Changing a nanobody against a response regulatory domain

The target is a response regulatory domain-containing protein from Alphaproteobacteria: MNDLTQTRLLAGRAILVVEDQYVIAEELAQLLLQLGAQVIGPFARVDIDLAAQPRPDAALLDIHLRGRPVFALADRLRAEGVPLLFLTGYDASVLPPAYRDLPWLSKPVDARQLATALAGLLGAGEAG

The starting nanobody, numbered sequentially along its chain, is: EVQLVESGGGLVQAGGSLRLSCVASGITISNRMMAWYRQPPGNERDWVATIWRGRTRYADSVKGRFTVSRDNAKNTLYLQMNSLEPEDTATYYCWDINNNIWGQGTLVTVSS

Here is the predicted structure of the unmutated complex.
């Protein structure tokens, strides 16, 4: 069985979610739960007390949060070695140069995209 | 317009080898999260392999037998398939994960 959406790929993993659109945040949380993940959040804003949270194994960050940009939070997570996966909802979305080598997905995101991207991101860390 | 075109499928005896190609246009594959999936007859699409920034992952069923690679000069993704088994019979698809764009597929049939 190689269908990543049918496995508990993320069992034992904690995934931070930052997304300010309620319906999208709930959909992402449900997809992650289907993969066996613990969900940290979802949070609608970037002013998160990271010390108060379990350490994330990865973070899903919406580039297009209203209010403050997500990139200050992204910097903090990168400094702690947390793998990042960006979500973008605009045709003209451009990651700043510092983030262009990091993985991203175009919204809307389906279960197969999310499962495959996270398998690659977390597995790459395991393989070395 | 982004297009992914797979080729290299065909009929092969068990134990044989094939190399699949996926030629991309409209994107530069070197900066994309790319995957191979396969769809056995009458079944759902199954993950085969993923490549990102030179890092690779494989489904357990193909590990050690299949190798994903790319040639950036030709903007082409490859899947080298060795020691083929009848259970590898499927339509193989190339996938741009970032933008959720699939190729049309190439059929691989492995006879016993």
């Amino acid at each position: 069985m190689n269908d990543l959406t049918q496995t508990r790929l993320l069992a034992g993993r904690a995934i931070l979610v930052v997304e300010d659109q309620y319906v999208i945040a709930e959909e992402l949380a449900q997809l992650l739960l289907q993969l066996g993940a613990q969900v940290i959040g979802p949070f609608a804003r970037v002013d998160i007390d990271l010390a108060a949270q379990p350490r994330p194994d990865a973070a899903l960050l919406d580039i297009h949060l209203r209010g403050r940009p997500v990139f200050a939070l992204a910097d903090r997570l990168r400094a702690e070695g947390v793998p990042l996966l960006f979500l973008t909802g605009y045709d003209a979305s451009v990651l700043p140069p510092a983030y262009r080598d990091l993985p991203w997905l175009s919204k809307p995101v389906d279960a197969r995209q999310l499962a495959t991207a996270l398998a690659g991101l977390l597995g790459a860390g395991e393989a070395g | 317009e982004v297009q992914l075109v797979e080729s290299g499928g065909g009929l092969v005896q068990a134990g044989g080898s094939l190399r699949l190609s996926c030629v991309a246009s409209g994107i530069t594959i070197s900066n994309r999260m790319m995957a191979w999936y396969r769809q056995p007859p009458g079944n759902e699409r199954d993950w085969v392999a993923t490549i990102w920034r030179g890092r690779t992952r494989y489904a357990d069923s193909v590990k050690g037998r299949f190798t994903v690679s790319r040639d950036n000069a030709k903007n082409t993704l490859y899947l080298q398939m060795n020691s083929l088994e009848p259970e590898d019979t499927a339509t193989y698809y190339c996938w741009d994960i970032n933008n959720n764009i699939w190729g049309q597929g190439t059929l691989v049939t492995v006879s016993s």

All structures and outcomes here come from a predictive model rather than measurement, and real binding may differ.

Is I97F, in the binder's CDR3, a favorable change for binding the target? Prediction: No, strongly unfavorable. Ile97 lies against target Gln113 and Thr116, and its backbone hydrogen-bonds to Gln113. With phenylalanine, the model cannot place the binder reliably. The ring may be too bulky to sit against this helix.

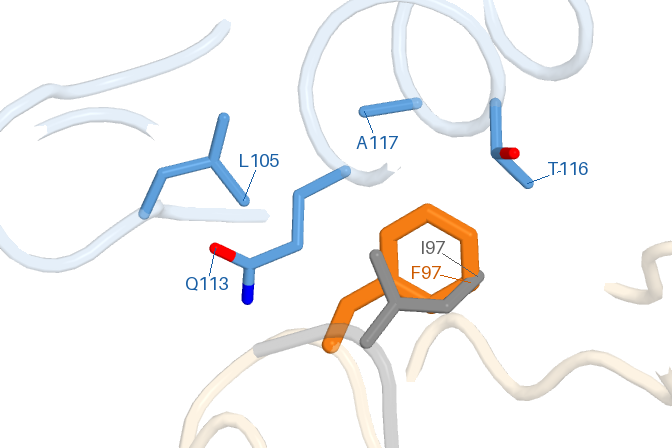
I97F with target Leu105, Gln113, Thr116 and Ala117, showing the old side chain in gray, the new one in orange and the target's residues in blue. Dashes in these pictures mark polar contacts in a single prediction; some don't hold up in repeat predictions, and the text doesn't count them.

After W95D in CDR3, does the binder attach better than before? Prediction: No, it attaches less well. Trp95 covers target Arg112, Gln113 and Thr116, whereas aspartate offers only a salt bridge to Arg112. Binder Asn100 gains a hydrogen bond to that arginine, but several contacts with target Asn2 disappear. A charge pair seems a poor substitute for the broad ring.

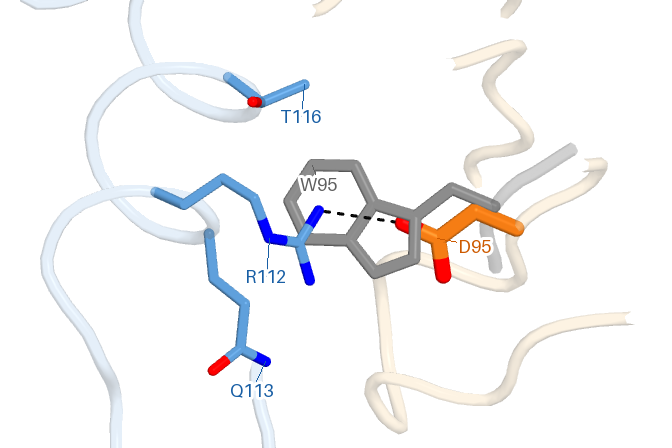
W95D with target Arg112, Gln113 and Thr116.

Does Y58W, in CDR2, improve complementarity at the interface? Prediction: Yes, binding improves. Neither side chain touches the target steadily, so the effect is probably indirect. Binder Trp47 now reaches target Ala119, and binder Thr50 meets Gly120 and hydrogen-bonds to the Thr116 backbone, although binder Ala59 leaves Asn2. This variant becomes the parent sequence, the best so far and the basis for further changes.

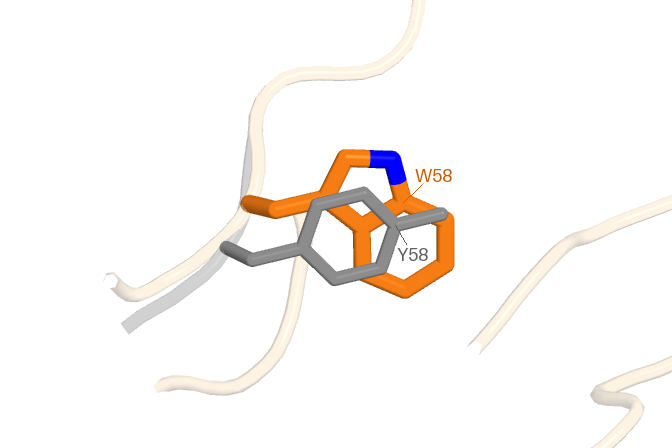
Y58W, with no target residue near enough to draw.

Imagine the parent sequence with T50H in CDR2 and N98D in CDR3. How would its affinity compare? Prediction: Much lower. Thr50 loses a close fit beside target Thr116 and Gly120, Asn98 had been hydrogen-bonding to the strand at Trp104 and Ser106, and no dependable arrangement of the complex emerges. Histidine may crowd the helix, or aspartate may miss the amide's hydrogen-bond donor; the pair cannot be separated.

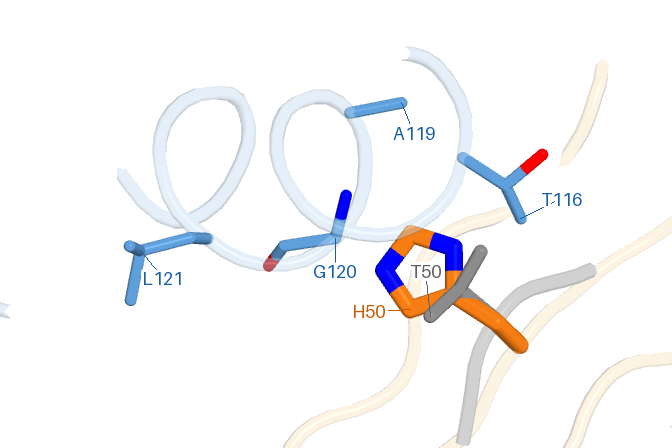
T50H, overlaid on the parent's pose, with target Thr116, Ala119, Gly120 and Leu121.

Is the variant with R32I in CDR1 and N99R in CDR3 better, worse or the same for binding? Prediction: Better. Ile32 gives up the contact Arg32 made with target Trp104, while Arg99 takes up that ring in place of Asn99's hydrogen bond to Ser106. Arginine's flat, charged end suits aromatic surfaces and may approach more easily from CDR3, though neither change is tested alone. Both join the parent sequence.

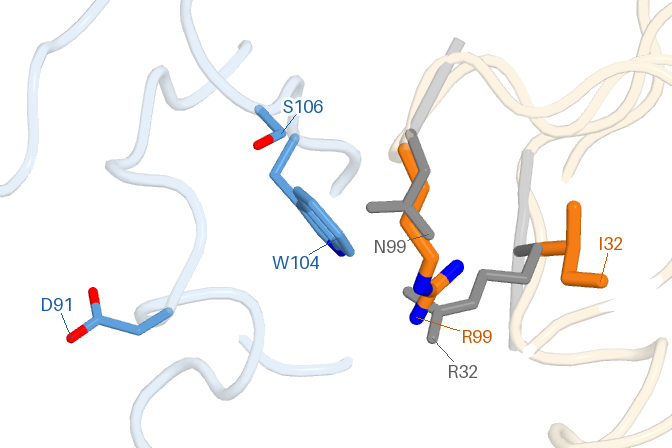
N99R and R32I with target Asp91, Trp104 and Ser106.

Would N98R, in CDR3, be a favorable change for binding? Prediction: No, unfavorable. Arginine keeps the contacts with target Trp104 but trades the backbone pairing with Ser106 for a hydrogen bond to Gln113. Binder Asp46 and Trp47 also lose contacts with target Asn2, suggesting that the longer side chain nudges the whole binder.

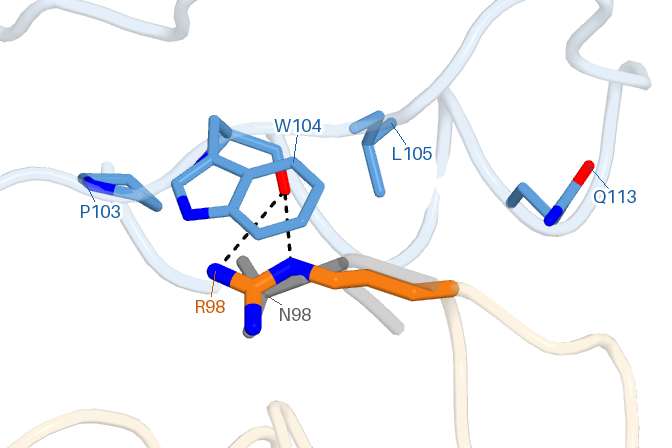
N98R with target Pro103, Trp104, Leu105 and Gln113.

With M33V in CDR1 and W52F in CDR2, does the binder attach better? Prediction: No, far less well. In the parent sequence, Met33 spans target Pro103 and Ala117, and Trp52 rests on Leu102 and Pro103. The variant's placement is too uncertain to read contacts from. Shortening both side chains may leave this nonpolar patch uncovered.

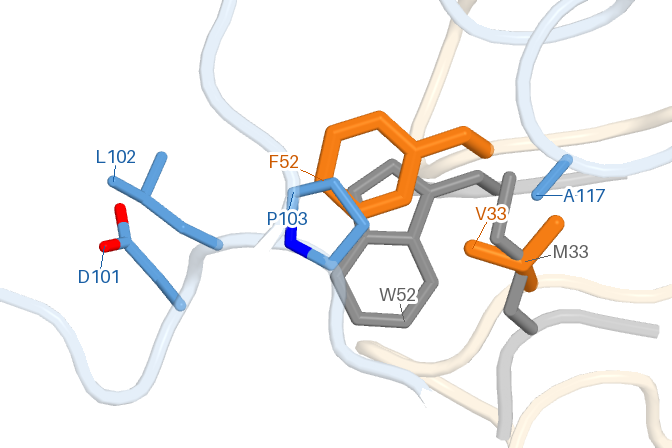
W52F and M33V with target Asp101, Leu102, Pro103 and Ala117.

Does W95G improve the fit of CDR3 to the target? Prediction: No, binding worsens. Glycine keeps none of the ring's contacts with target Arg112, Gln113 and Thr116, and binder Trp102 loses Arg112 as well. As with aspartate, the likely cost is the loss of a large surface that also supports neighboring residues.

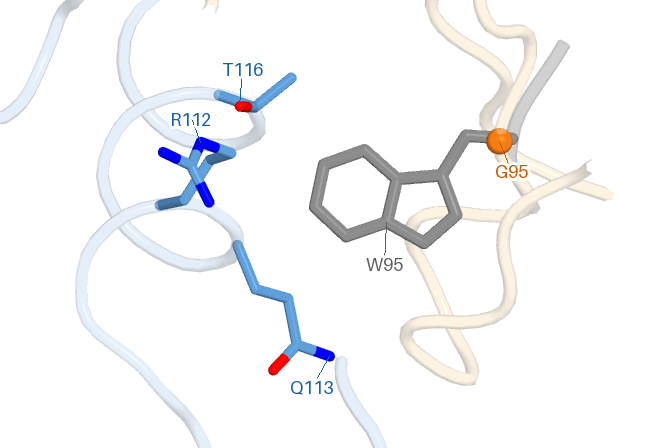
W95G with target Arg112, Gln113 and Thr116.

Suppose CDR2 carries W52A and R57E. How would affinity compare with the parent sequence? Prediction: Much lower. Ala52 leaves target Leu102 and Pro103 and only grazes Gly120. Glu57 still meets Gly123 but loses Arg57's contacts with Gly120 and Ala119, including a hydrogen bond to the Ala119 backbone. Lost nonpolar surface and a negative charge near the helix's terminal carbonyls could each contribute.

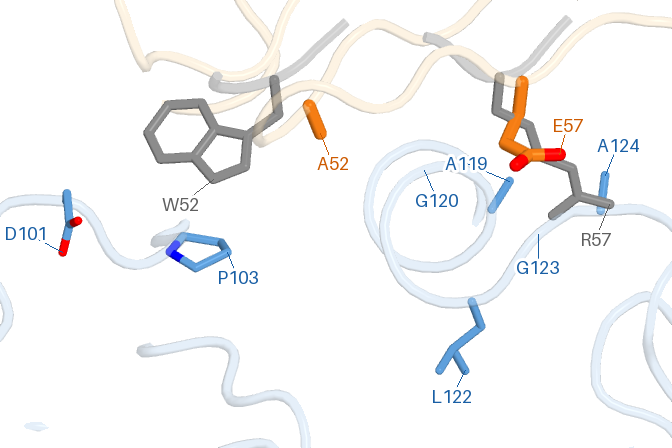
R57E and W52A with target Pro103, Ala119, Gly120 and Gly123.

Is the variant with G54E and W58Y, both in CDR2, better, worse or the same for binding? Prediction: Worse. Gly54 and Trp58 only brush the target's tail, around Glu126, and their replacements make no lasting contact. Binder Arg99 gains a salt bridge to target Asp91, but the Trp47 and Thr50 contacts with Ala119 and Thr116 that arrived with Y58W vanish. That points tentatively to the return of tyrosine.

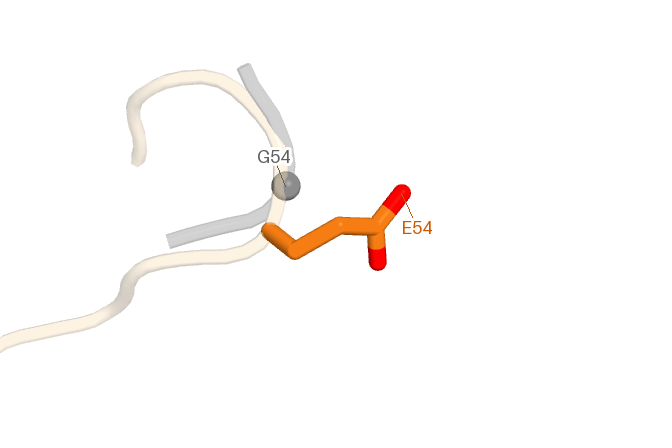
G54E, with no target residue within drawing range.

Are R57G in CDR2 and I97S in CDR3 favorable for binding together? Prediction: No, strongly unfavorable. The model finds no trustworthy binding position. Arg57 had covered target Ala119, Gly120 and Gly123, and Ile97 had covered Gln113 and Thr116, so shrinking both plausibly removes support at two places along one helix.

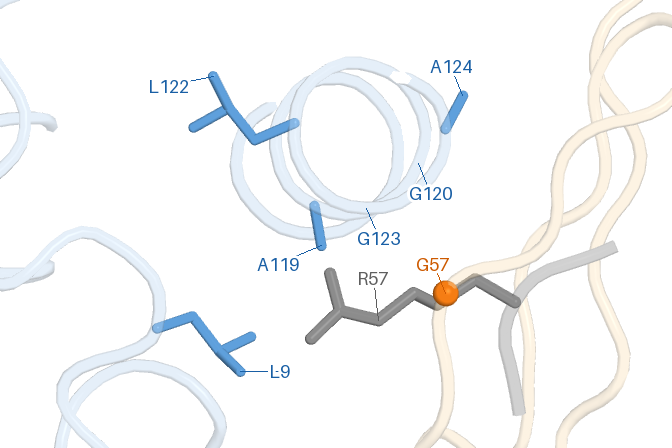
R57G with target Ala119, Gly120, Leu122 and Gly123.

After W52I in CDR2 and N98S in CDR3, does the binder attach better? Prediction: Yes, it attaches better. Ile52 sits against target Gly120 and Leu121 rather than Leu102 and Pro103, a reasonable match for a branched, nonpolar side chain. Ser98 keeps the contacts with Trp104 and Ser106 and adds a hydrogen bond from its backbone to Ser106. Either change could be responsible, and both enter the parent sequence.

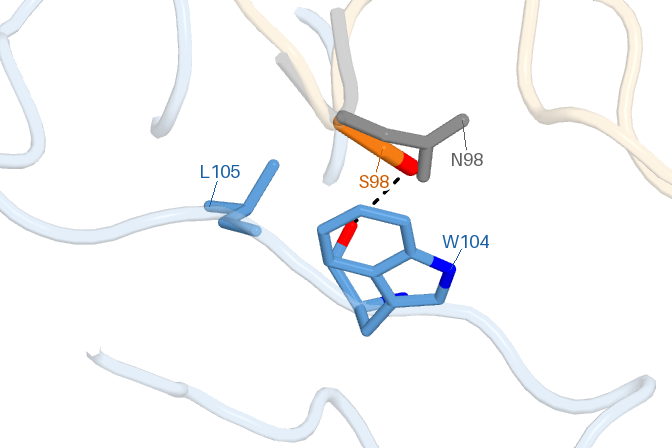
N98S with target Trp104 and Leu105.

Do T50D in CDR2 and S98R in CDR3 improve complementarity? Prediction: No, binding worsens greatly. Asp50 loses threonine's hydrogen bond to the target Thr116 backbone and its contact with Gly120; a carboxylate cannot donate a hydrogen bond as a hydroxyl does. Arg98 bonds to the backbone of Leu102 instead of Trp104, and binder Trp47 releases Asn2. Both changes may be costly.

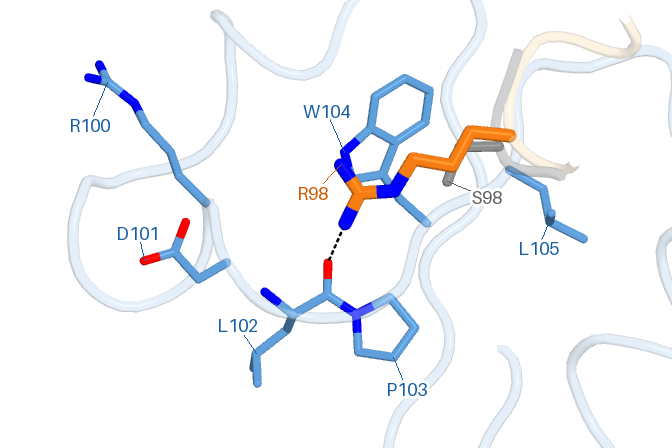
S98R with target Leu102, Pro103, Trp104 and Leu105.

Picture the parent sequence with T56V in CDR2 and S98N in CDR3. How would its affinity compare? Prediction: Lower. Position 56 only skims the target's tail in either form. Asn98 stays on the strand but swaps serine's extra Ser106 bond for one to Gln113, while binder Tyr37, Trp47 and Thr50 lose contacts along the helix. This fits a preference for serine, without ruling out an effect of Val56.

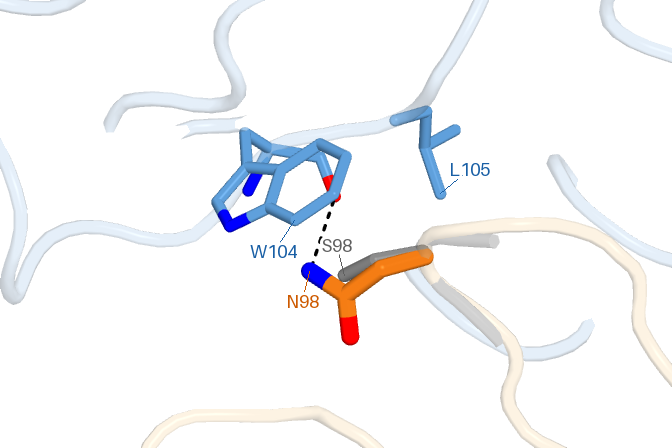
S98N with target Trp104 and Leu105.

Is the variant with G54E and R57V in CDR2 better, worse or the same for binding? Prediction: Better. Val57 keeps target Gly120 and Gly123 while giving up Ala119 and Leu122. Glu54 pairs backbone to backbone with Gly128, where Gly54 had no steady contact, and binder Arg55 gains a hydrogen bond to the Gly123 backbone. Compact valine may let the target's tail settle alongside the loop, though neither change is isolated. Both are carried forward.

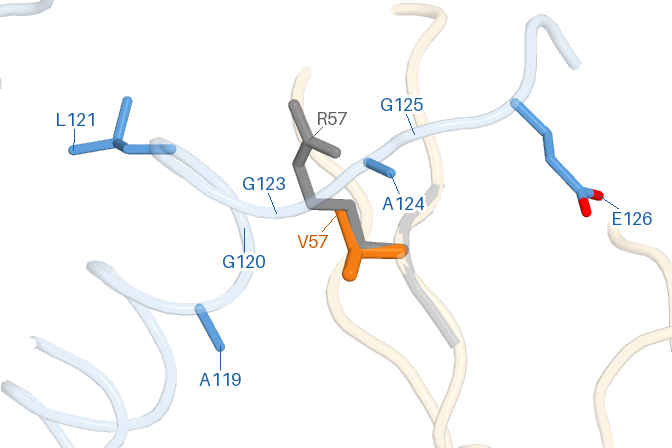
R57V with target Ala119, Gly120, Gly123 and Glu126.

Are A35L in CDR1 and T50R in CDR2 favorable for binding together? Prediction: No, strongly unfavorable. Leu35 makes fuller contact with target Thr116 than alanine did, but Arg50 keeps only Gly120 and loses the Thr116 hydrogen bond. The binder shifts, and its Met33, Tyr37 and Asp46 lose contacts. The added bulk probably pushes the surfaces out of register.

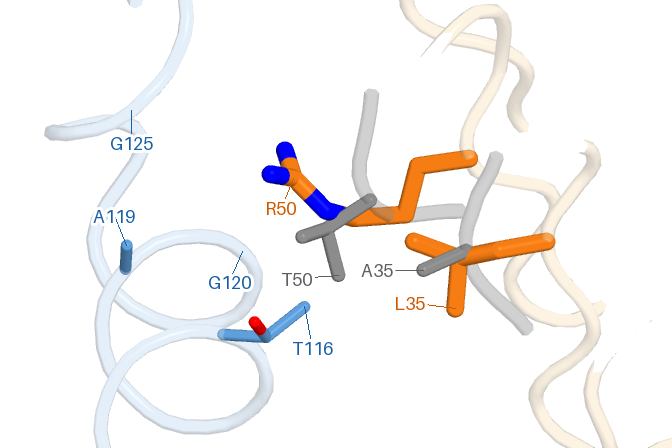
T50R and A35L with target Thr116, Ala119, Gly120 and Gly125.

The best design carries R32I, W52I, G54E, R57V, Y58W, N98S and N99R. It has a confidently modelled interface and is predicted to bind far better than the start: EVQLVESGGGLVQAGGSLRLSCVASGITISNIMMAWYRQPPGNERDWVATIIRERTVWADSVKGRFTVSRDNAKNTLYLQMNSLEPEDTATYYCWDISRNIWGQGTLVTVSS

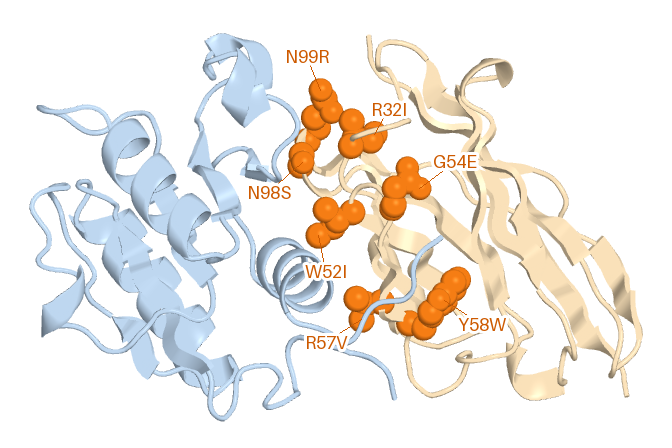
The final complex, with the target in pale blue, the binder in pale orange and the changed side chains as orange spheres.

The predictions favor a binder that closely covers the target helix from Arg112 to Leu121. That means a broad aromatic at binder position 95, a medium nonpolar side chain like Ile97, a small hydrogen-bond donor like Thr50, and branched nonpolar residues at 52 and 57 near target Gly120. Along the target strand, they favor small, polar Ser98 for pairing with Trp104 and Ser106, and Arg99 against the Trp104 ring. Binder Met33 bridges strand side and helix, framework Tyr37 and Trp47 hold target Thr116 and Asn2, and Trp58 helps, probably indirectly at first, and ends up hydrogen-bonded to Glu126.

The predictions disfavor stripping the ring from position 95, phenylalanine at 97 and arginine at 98. They also argue against bulk or charge at 50 and against glycine or glutamate at 57, though these lessons, like those for 32, 33, 52, 54 and 99, rest on paired changes.